The binder covers a patch of short helices and loops on a bacterial response regulator, where aromatic and aliphatic side chains lie among charged ones. It is a nanobody (VHH) that meets this surface with its framework as well as its three CDR loops.

Target sequence: MKKILIVDDSVSIANAMRRALESLRYEVETLHESATFFDGRVTAFDPDLLILDINMPRFDGFYVLEMAKKINTCPRAKFLMCSTKIFEQDLNRARSLGADDFLIKPFNAAELTAKISALIGPP

Starting nanobody: EVQLVESGGGLVQTGGSLRLSCTASGSISRFKLLGWYRQVPGTQYELVAGIVNDGSTLYEDSVKGRFTISRDNAKNTLYLQMNSLKPEDTGMYYCAGYDRRRRRYSWGQGTQVTVSS

Structure prediction before any mutation:
């Protein structure tokens, strides 16, 4: 079915999202270390959607977005950026790098589902 | 398939330098991303430094300013100059490239870097 990859250094937040999305019958994987994004596992998973946290150590979400687009490791994927705080300059930067939408933390399951359905449709 | 062979690892004291080399059996221009990875125990590989086929480079935050990635297309060789080495830089380093035609990574065998206190 539809495959979702969650990239967030917060294990608790990533697991909460995974549980909600798996209950809706999406296939979900999580990645908690941005430096492992480019080791081939993401390419092998071949997600339909990446939910990508902005504030991560080592490689932040903007950097992951930019490089994933440049090397085209996720050719079918939509990119949903996620952050606790989003300023207008962050939105402009993410759009210029090819992000498809944004989600501001905290959010509930309905907000998450609405964003995902709009980007990739039902599971 | 393009084979990748690393060399240049070794034991060095804190503050020292090493230069890693990765020689390819064919053209390195086929790789969209060509880079140096460090293996985290338990099967994870973390990107340390990479070079994209458009020439842009990327560096993990902890190595910026200390490590320099470069390539020599004529020799089909990728380099990592590692300066100001710290004990936390210790690890097995792999050369790897994302082959856009095969849509998968090609990996070398690894070279050990050990930085003593």
């Amino acid at each position: 079915m539809k495959k979702i990859l969650i990239v967030d250094d917060s294990v608790s937040i990533a697991n909460a999202m995974r549980r909600a999305l798996e209950s809706l019958r999406y296939e979900v994987e999580t990645l908690h270390e941005s430096a492992t994004f480019f080791d081939g596992r993401v390419t092998a998973f071949d997600p339909d959607l990446l939910i990508l946290d902005i504030n991560m150590p080592r490689f932040d979400g903007f950097y992951v977005l930019e490089m994933a687009k440049k090397i085209n490791t996720c050719p079918r994927a939509k990119f949903l950026m996620c952050s606790t705080k989003i300023f207008e300059q962050d939105l402009n930067r993410a759009r210029s790098l090819g992000a498809d939408d944004f989600l501001i933390k905290p959010f509930n399951a309905a907000e998450l589902t609405a964003k995902i359905s709009a980007l990739i449709g039902p599971p | 398939e393009v084979q990748l062979v690393e060399s240049g690892g070794g034991l060095v004291q804190t503050g020292g330098s090493l230069r890693l080399s990765c020689t390819a059996s064919g053209s390195i221009s086929r790789f969209k991303l060509l880079g140096w990875y460090r293996q985290v125990p338990g099967t994870q590989y973390e990107l340390v430094a990479g070079i994209v086929n458009d020439g842009s480079t990327l560096y993990e935050d902890s190595v910026k300013g200390r490590f320099t990635i470069s390539r020599d297309n004529a020799k089909n060789t990728l380099y990592l100059q590692m300066n100001s080495l710290k004990p936390e830089d210790t690890g097995m380093y792999y050369c790897a490239g994302y082959d856009r035609r095969r849509r998968r990574y090609s990996w070398g065998q690894g070279t050990q870097v050990t930085v003593s206190s």

Residues are numbered sequentially along each chain, not by an antibody scheme. At the start, the framework lies against target Phe38, Asp39, Arg58 and Phe59, while CDR2 follows the target helix bearing Tyr63, Met67, Lys70 and Ile71. All structures here are computed, and each effect is judged from the modelled interface rather than measured. Each step starts from the best design so far, and its changes are kept only if the prediction improves.

## Step 1: Positions 54 and 58

With Asp54Glu and Leu58Trp in CDR2, the nanobody is expected to be a weaker binder. Beforehand, Asp54 forms a salt bridge with target Lys70, and Leu58 rests on target Phe59, Tyr63 and Met67. The variant cannot be placed reliably, so its contacts are unknown. Tryptophan may be too bulky, or glutamate too long.

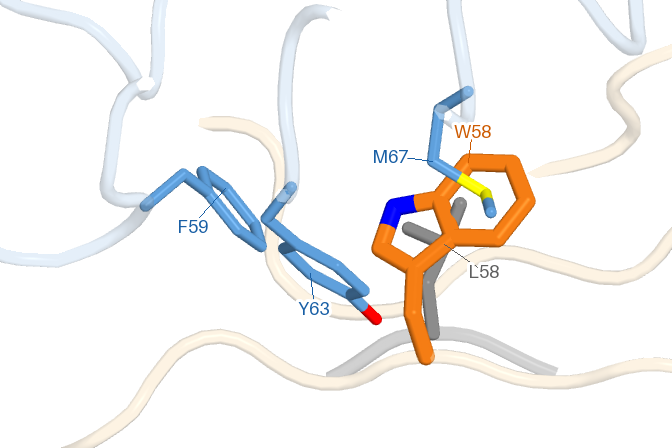
Leu58Trp overlaid on the earlier pose, with the old side chain gray, the new one orange, and target Phe59, Tyr63 and Met67 blue. The close-ups each come from a single predicted structure, whose polar contacts are dashed; the discussion ignores those that don't recur across predictions.

## Step 2: Positions 52 and 56

Val52Ala and Ser56Thr, also in CDR2, are predicted to impair binding. Val52 originally touches target Ile71, and Ser56 hydrogen-bonds to target Lys70. No dependable pose emerges afterward. Alanine plausibly gives up nonpolar contact, though the two effects are not separated.

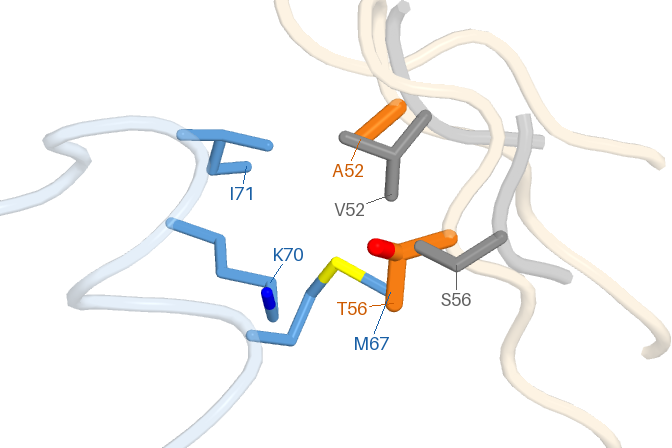
Val52Ala and Ser56Thr beside target Met67, Lys70 and Ile71.

## Step 3: Positions 56 and 105

For Ser56Asp in CDR2 with Tyr105Trp in CDR3, the predicted effect is negative. Tyr105 hydrogen-bonds to the backbone of target Phe38 and lies against that residue and Gly40. Aspartate could in principle pair with target Lys70, but tryptophan lacks tyrosine's hydroxyl and needs more room. The variant's placement is too uncertain to check either idea.

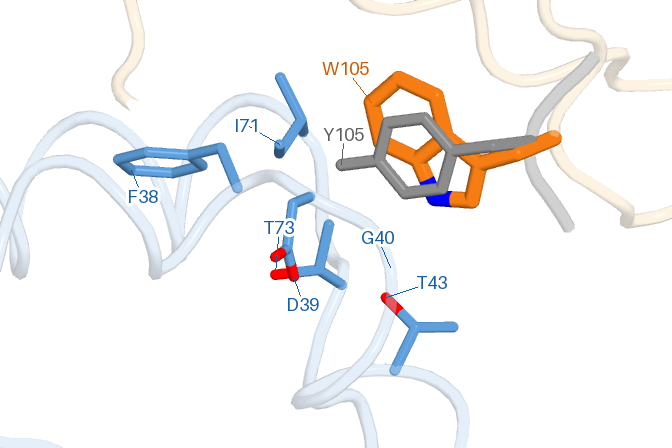
Tyr105Trp overlaid on the earlier pose, with target Phe38, Asp39, Gly40, Thr43, Ile71 and Thr73.

## Step 4: Positions 32 and 56

Lys32Trp in CDR1 and Ser56Tyr in CDR2 are predicted to diminish binding. The original residues meet target Ile71 and Lys70, respectively. Two large rings may crowd this end of the helix, although the model settles on no clear arrangement.

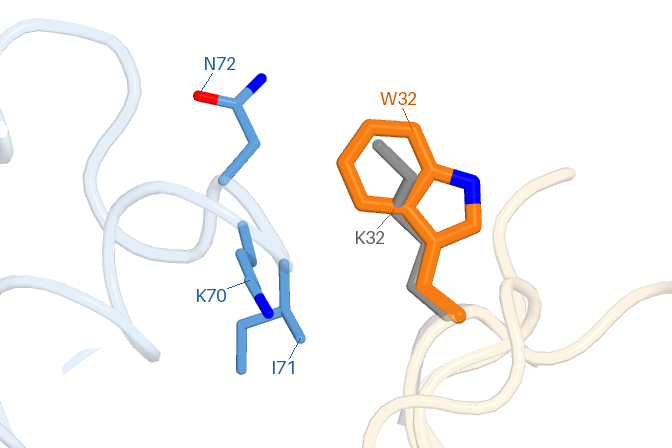
Lys32Trp overlaid on the earlier pose, near target Lys70, Ile71 and Asn72.

## Step 5: Position 58

Leu58Met in CDR2 is predicted to improve binding and is kept. Leucine contacts target Phe59, Tyr63 and Met67, whereas methionine trades Tyr63 for target Phe38. Its flexible, unbranched chain probably fits this hydrophobic cluster more easily.

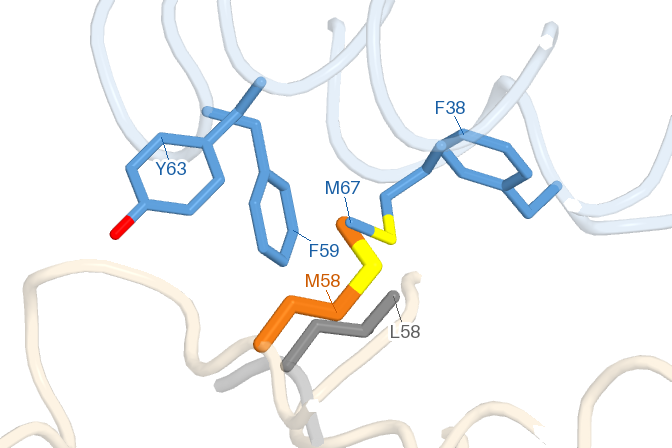
Leu58Met among target Phe38, Phe59, Tyr63 and Met67.

## Step 6: Position 101

Arg101Ile in CDR3 has a negative predicted effect. Neither side chain touches the target consistently, so the contacts do not explain the result.

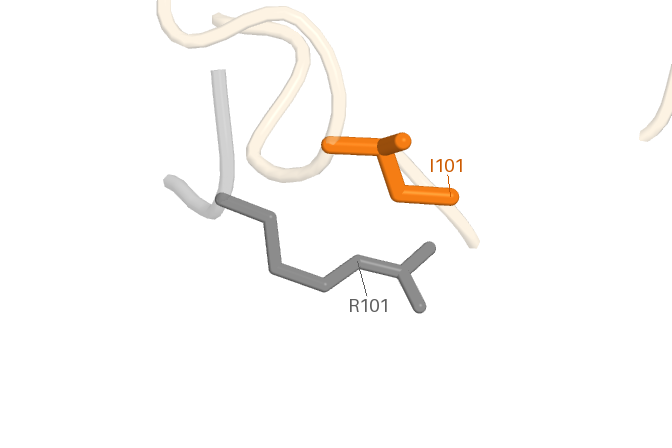
Arg101Ile, with no target residue near enough to draw.

## Step 7: Positions 58 and 101

With Met58Leu in CDR2 and Arg101Pro in CDR3, the design is expected to be a much weaker binder. The reversal removes the methionine that meets target Phe38, Phe59 and Met67, and no reliable pose remains. Undoing step 5 likely accounts for some of the loss, and proline may add to it by constraining CDR3.

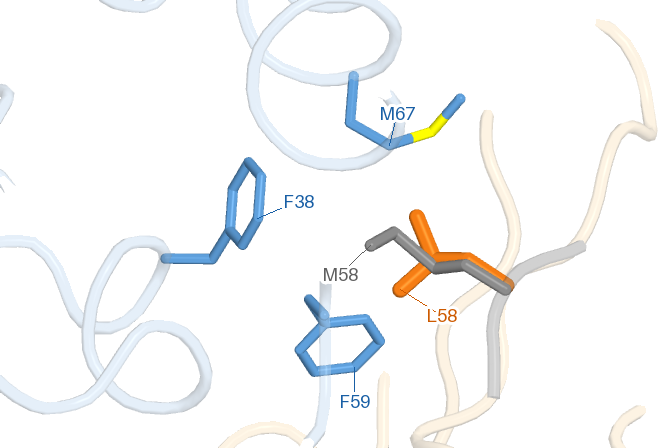
Met58Leu next to target Phe38, Phe59 and Met67.

## Step 8: Positions 56 and 98

Ser56Thr in CDR2 and Tyr98Leu in CDR3 are predicted to boost binding, and both carry forward. Threonine replaces serine's hydrogen bond to target Lys70 with packing, and binder Val52 now reaches that lysine too. Tyr98 lies against target Thr43 and Thr73, while leucine only grazes Thr43 and Ile71. Binder Gln44 also loses contact with target Arg41. A closer fit around Lys70 may outweigh these losses, but neither change can be credited alone.

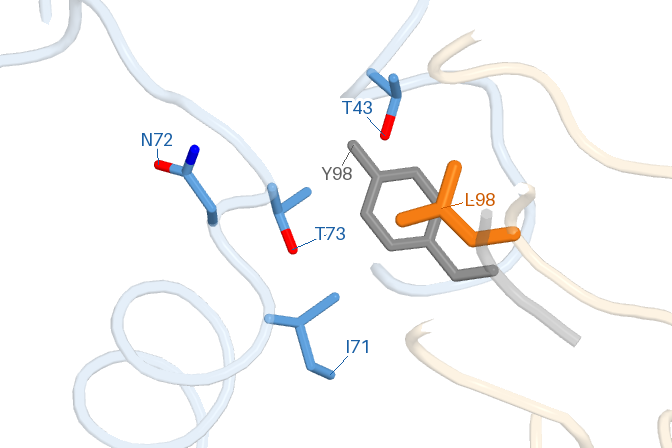
Tyr98Leu with target Thr43, Ile71, Asn72 and Thr73.

## Step 9: Positions 33 and 54

The predicted effect of Leu33Phe in CDR1 with Asp54Thr in CDR2 is strongly negative. Leu33 sits against target Ile71, and Asp54 pairs with target Lys70. Threonine cannot form that salt bridge and phenylalanine may crowd Ile71, but the variant has no trustworthy pose to inspect.

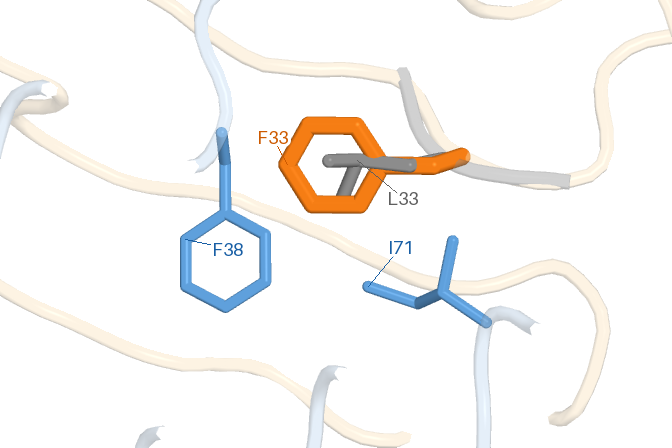
Leu33Phe overlaid on the earlier pose, beside target Phe38 and Ile71.

## Step 10: Positions 34 and 103

Leu34Met in CDR1 and Arg103Gly in CDR3 are predicted to impair binding severely. In the best design so far, Arg103 hydrogen-bonds to the backbone of target Thr73 and leans on Pro75. Glycine merely brushes target Thr43. Binder position 34 makes no lasting contact either way, so losing arginine is the more visible cause, though methionine could disturb the nanobody internally.

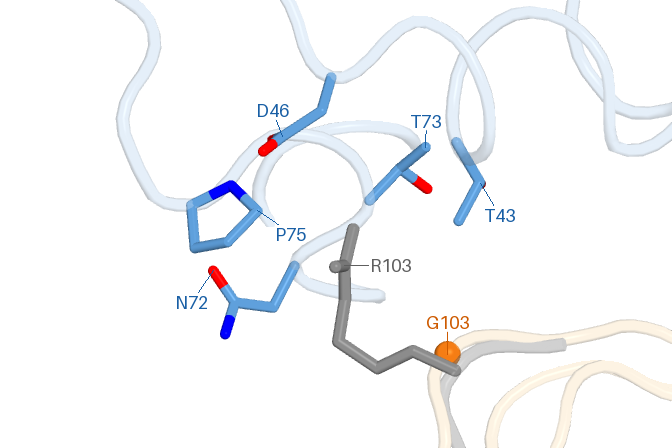
Arg103Gly with target Thr43, Asp46, Asn72, Thr73 and Pro75.

## Step 11: Positions 57 and 59

Thr57Val and Tyr59Leu in CDR2 give what is expected to be a stronger binder, which becomes the best design so far. Before and after, both positions only skim target Tyr63, and position 59 also skims target Phe59. Binder Gln44 regains its contact with target Arg41, which suggests a subtle shift in seating, but the local contacts offer no explanation.

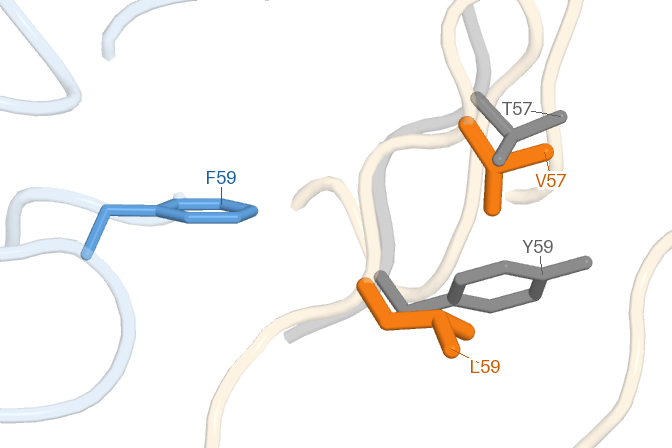
Thr57Val and Tyr59Leu near target Phe59.

## Step 12: Positions 53 and 99

For Asn53Asp in CDR2 and Asp99Leu in CDR3, the predicted effect is positive, and both are retained. Neither position engages the target steadily in either design. An indirect effect on loop shape or charge distribution is possible, but the contacts leave the gain unexplained.

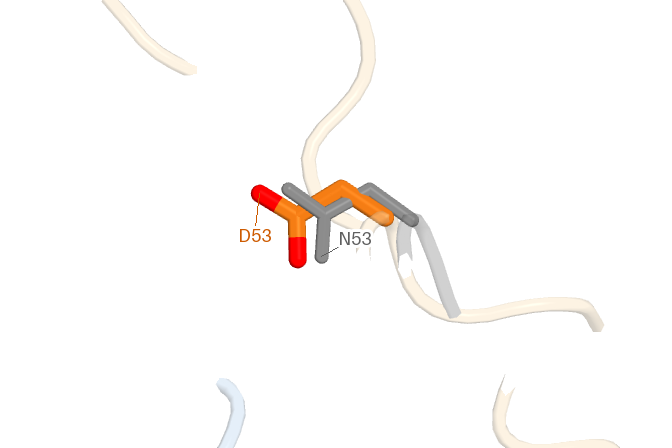
Asn53Asp, with no target residue within drawing range.

## Step 13: Positions 103 and 105

Arg103Pro and Tyr105Phe in CDR3 are predicted to diminish binding. Arg103 by now hydrogen-bonds to the backbone of target Asn72, whereas proline scarcely reaches target Thr43. Phe105 still lies on target Asp39 and Gly40 but loses tyrosine's hydrogen bond and packing with Phe38. Giving up two bonds to the target backbone is a likely cost.

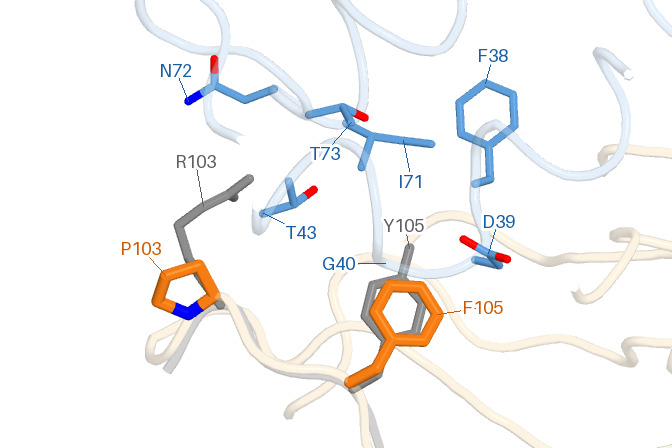
Arg103Pro and Tyr105Phe with target residues including Phe38, Asp39, Gly40, Thr43 and Asn72.

## Step 14: Positions 54 and 103

Asp54Gly in CDR2 and Arg103Asn in CDR3 are expected to make a weaker binder. Target Lys70 loses both its salt bridge to Asp54 and its contact with binder Thr56. Asparagine makes only glancing contact with target Thr43 and Asn72, and is perhaps too short to replace arginine's hydrogen bond.

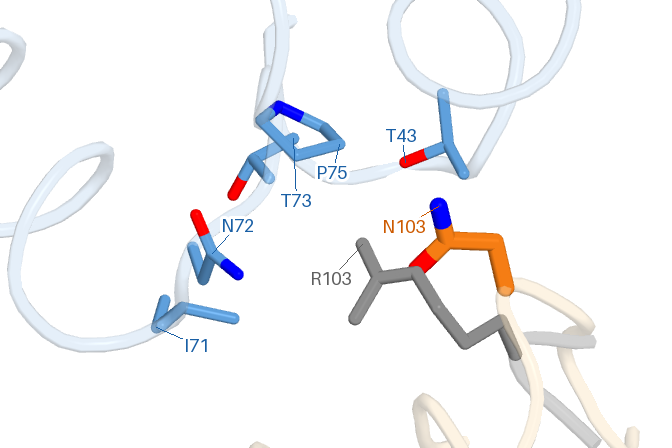
Arg103Asn with target Thr43, Ile71, Asn72, Thr73 and Pro75.

## Step 15: Positions 103 and 105

Arg103Leu and Tyr105Ile in CDR3 have a large negative predicted effect. Leucine settles against target Thr43, but the hydrogen bonds to the target backbone at Asn72 and Phe38 disappear. Isoleucine hardly meets target Phe38, Asp39 and Gly40. Losing the ring's packing as well may be why this pair fares worse than the one in step 13.

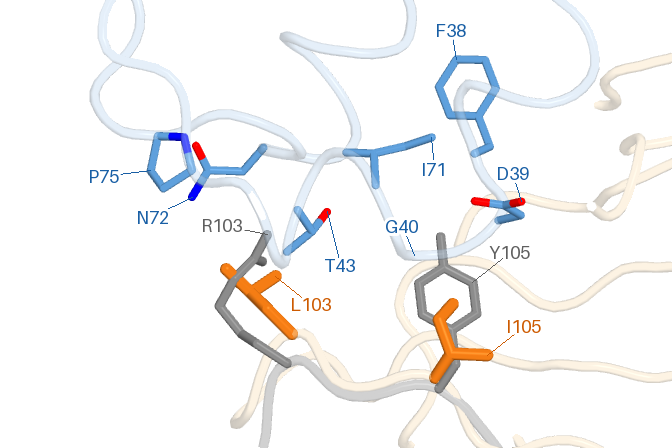
Arg103Leu and Tyr105Ile with target residues including Phe38, Asp39, Gly40, Thr43 and Asn72.

## Step 16: Positions 32 and 54

Lys32Gly in CDR1 and Asp54Pro in CDR2 are predicted to impair binding. Lys32 hydrogen-bonds to the backbone of target Lys70 and rests on Ile71, while glycine keeps only a faint touch on Ile71. Proline removes the salt bridge to Lys70. Binder Thr56 and Asp61 also lose their packing against target Lys70 and Arg58, respectively, suggesting a wider loosening.

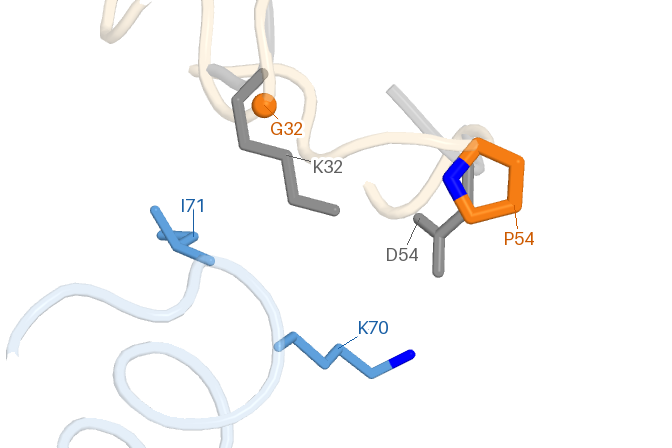
Lys32Gly and Asp54Pro beside target Lys70 and Ile71.

## Step 17: Position 52

Val52Thr in CDR2 is predicted to diminish binding. Valine fits against target Lys70 and Ile71, whereas threonine makes only marginal contact with them. The two are similar in size and shape, so the site appears to prefer a methyl group to a hydroxyl.

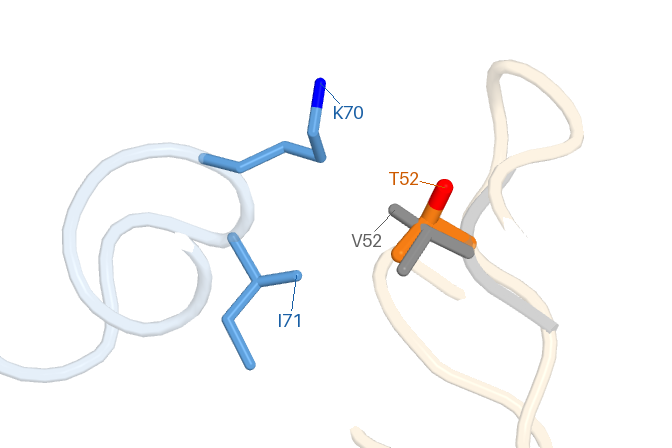
Val52Thr next to target Lys70 and Ile71.

## The resulting design

The best design overall comes from step 12 and carries Asn53Asp, Ser56Thr, Thr57Val, Leu58Met, Tyr59Leu, Tyr98Leu and Asp99Leu. It is expected to be a much stronger binder than the starting nanobody, and its interface is modelled with confidence.

Final sequence: EVQLVESGGGLVQTGGSLRLSCTASGSISRFKLLGWYRQVPGTQYELVAGIVDDGTVMLEDSVKGRFTISRDNAKNTLYLQMNSLKPEDTGMYYCAGLLRRRRRYSWGQGTQVTVSS

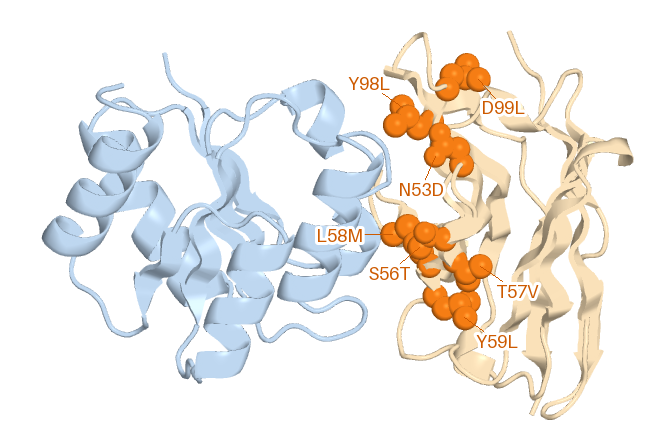
The final complex, with the target pale blue, the binder pale orange and side chains that differ from the start as orange spheres.

## What this target wants

The predictions favor nonpolar side chains of moderate size against the target's hydrophobic patch. Single changes support methionine at binder position 58, which ends up against target Phe38, Tyr63, Met67 and Ile71, and valine at binder position 52.

Paired changes give less direct support for the binder residues around them: Asp54 for a salt bridge to target Lys70, Thr56 alongside it, and Lys32 and Leu33 over target Ile71. In CDR3, they favor Arg103 and Tyr105, which hydrogen-bond to the target backbone. The framework, never varied, supplies Tyr37 and Leu47 against target Phe38, and Glu46 and Glu60 as partners for target Arg58.

In the binder, the predictions disfavor a polar residue at 52 and isoleucine in place of Arg101. They also disfavor combinations that put larger rings at 32, 33, 56, 58 or 105, or that sacrifice the Asp54 salt bridge or the CDR3 hydrogen bonds.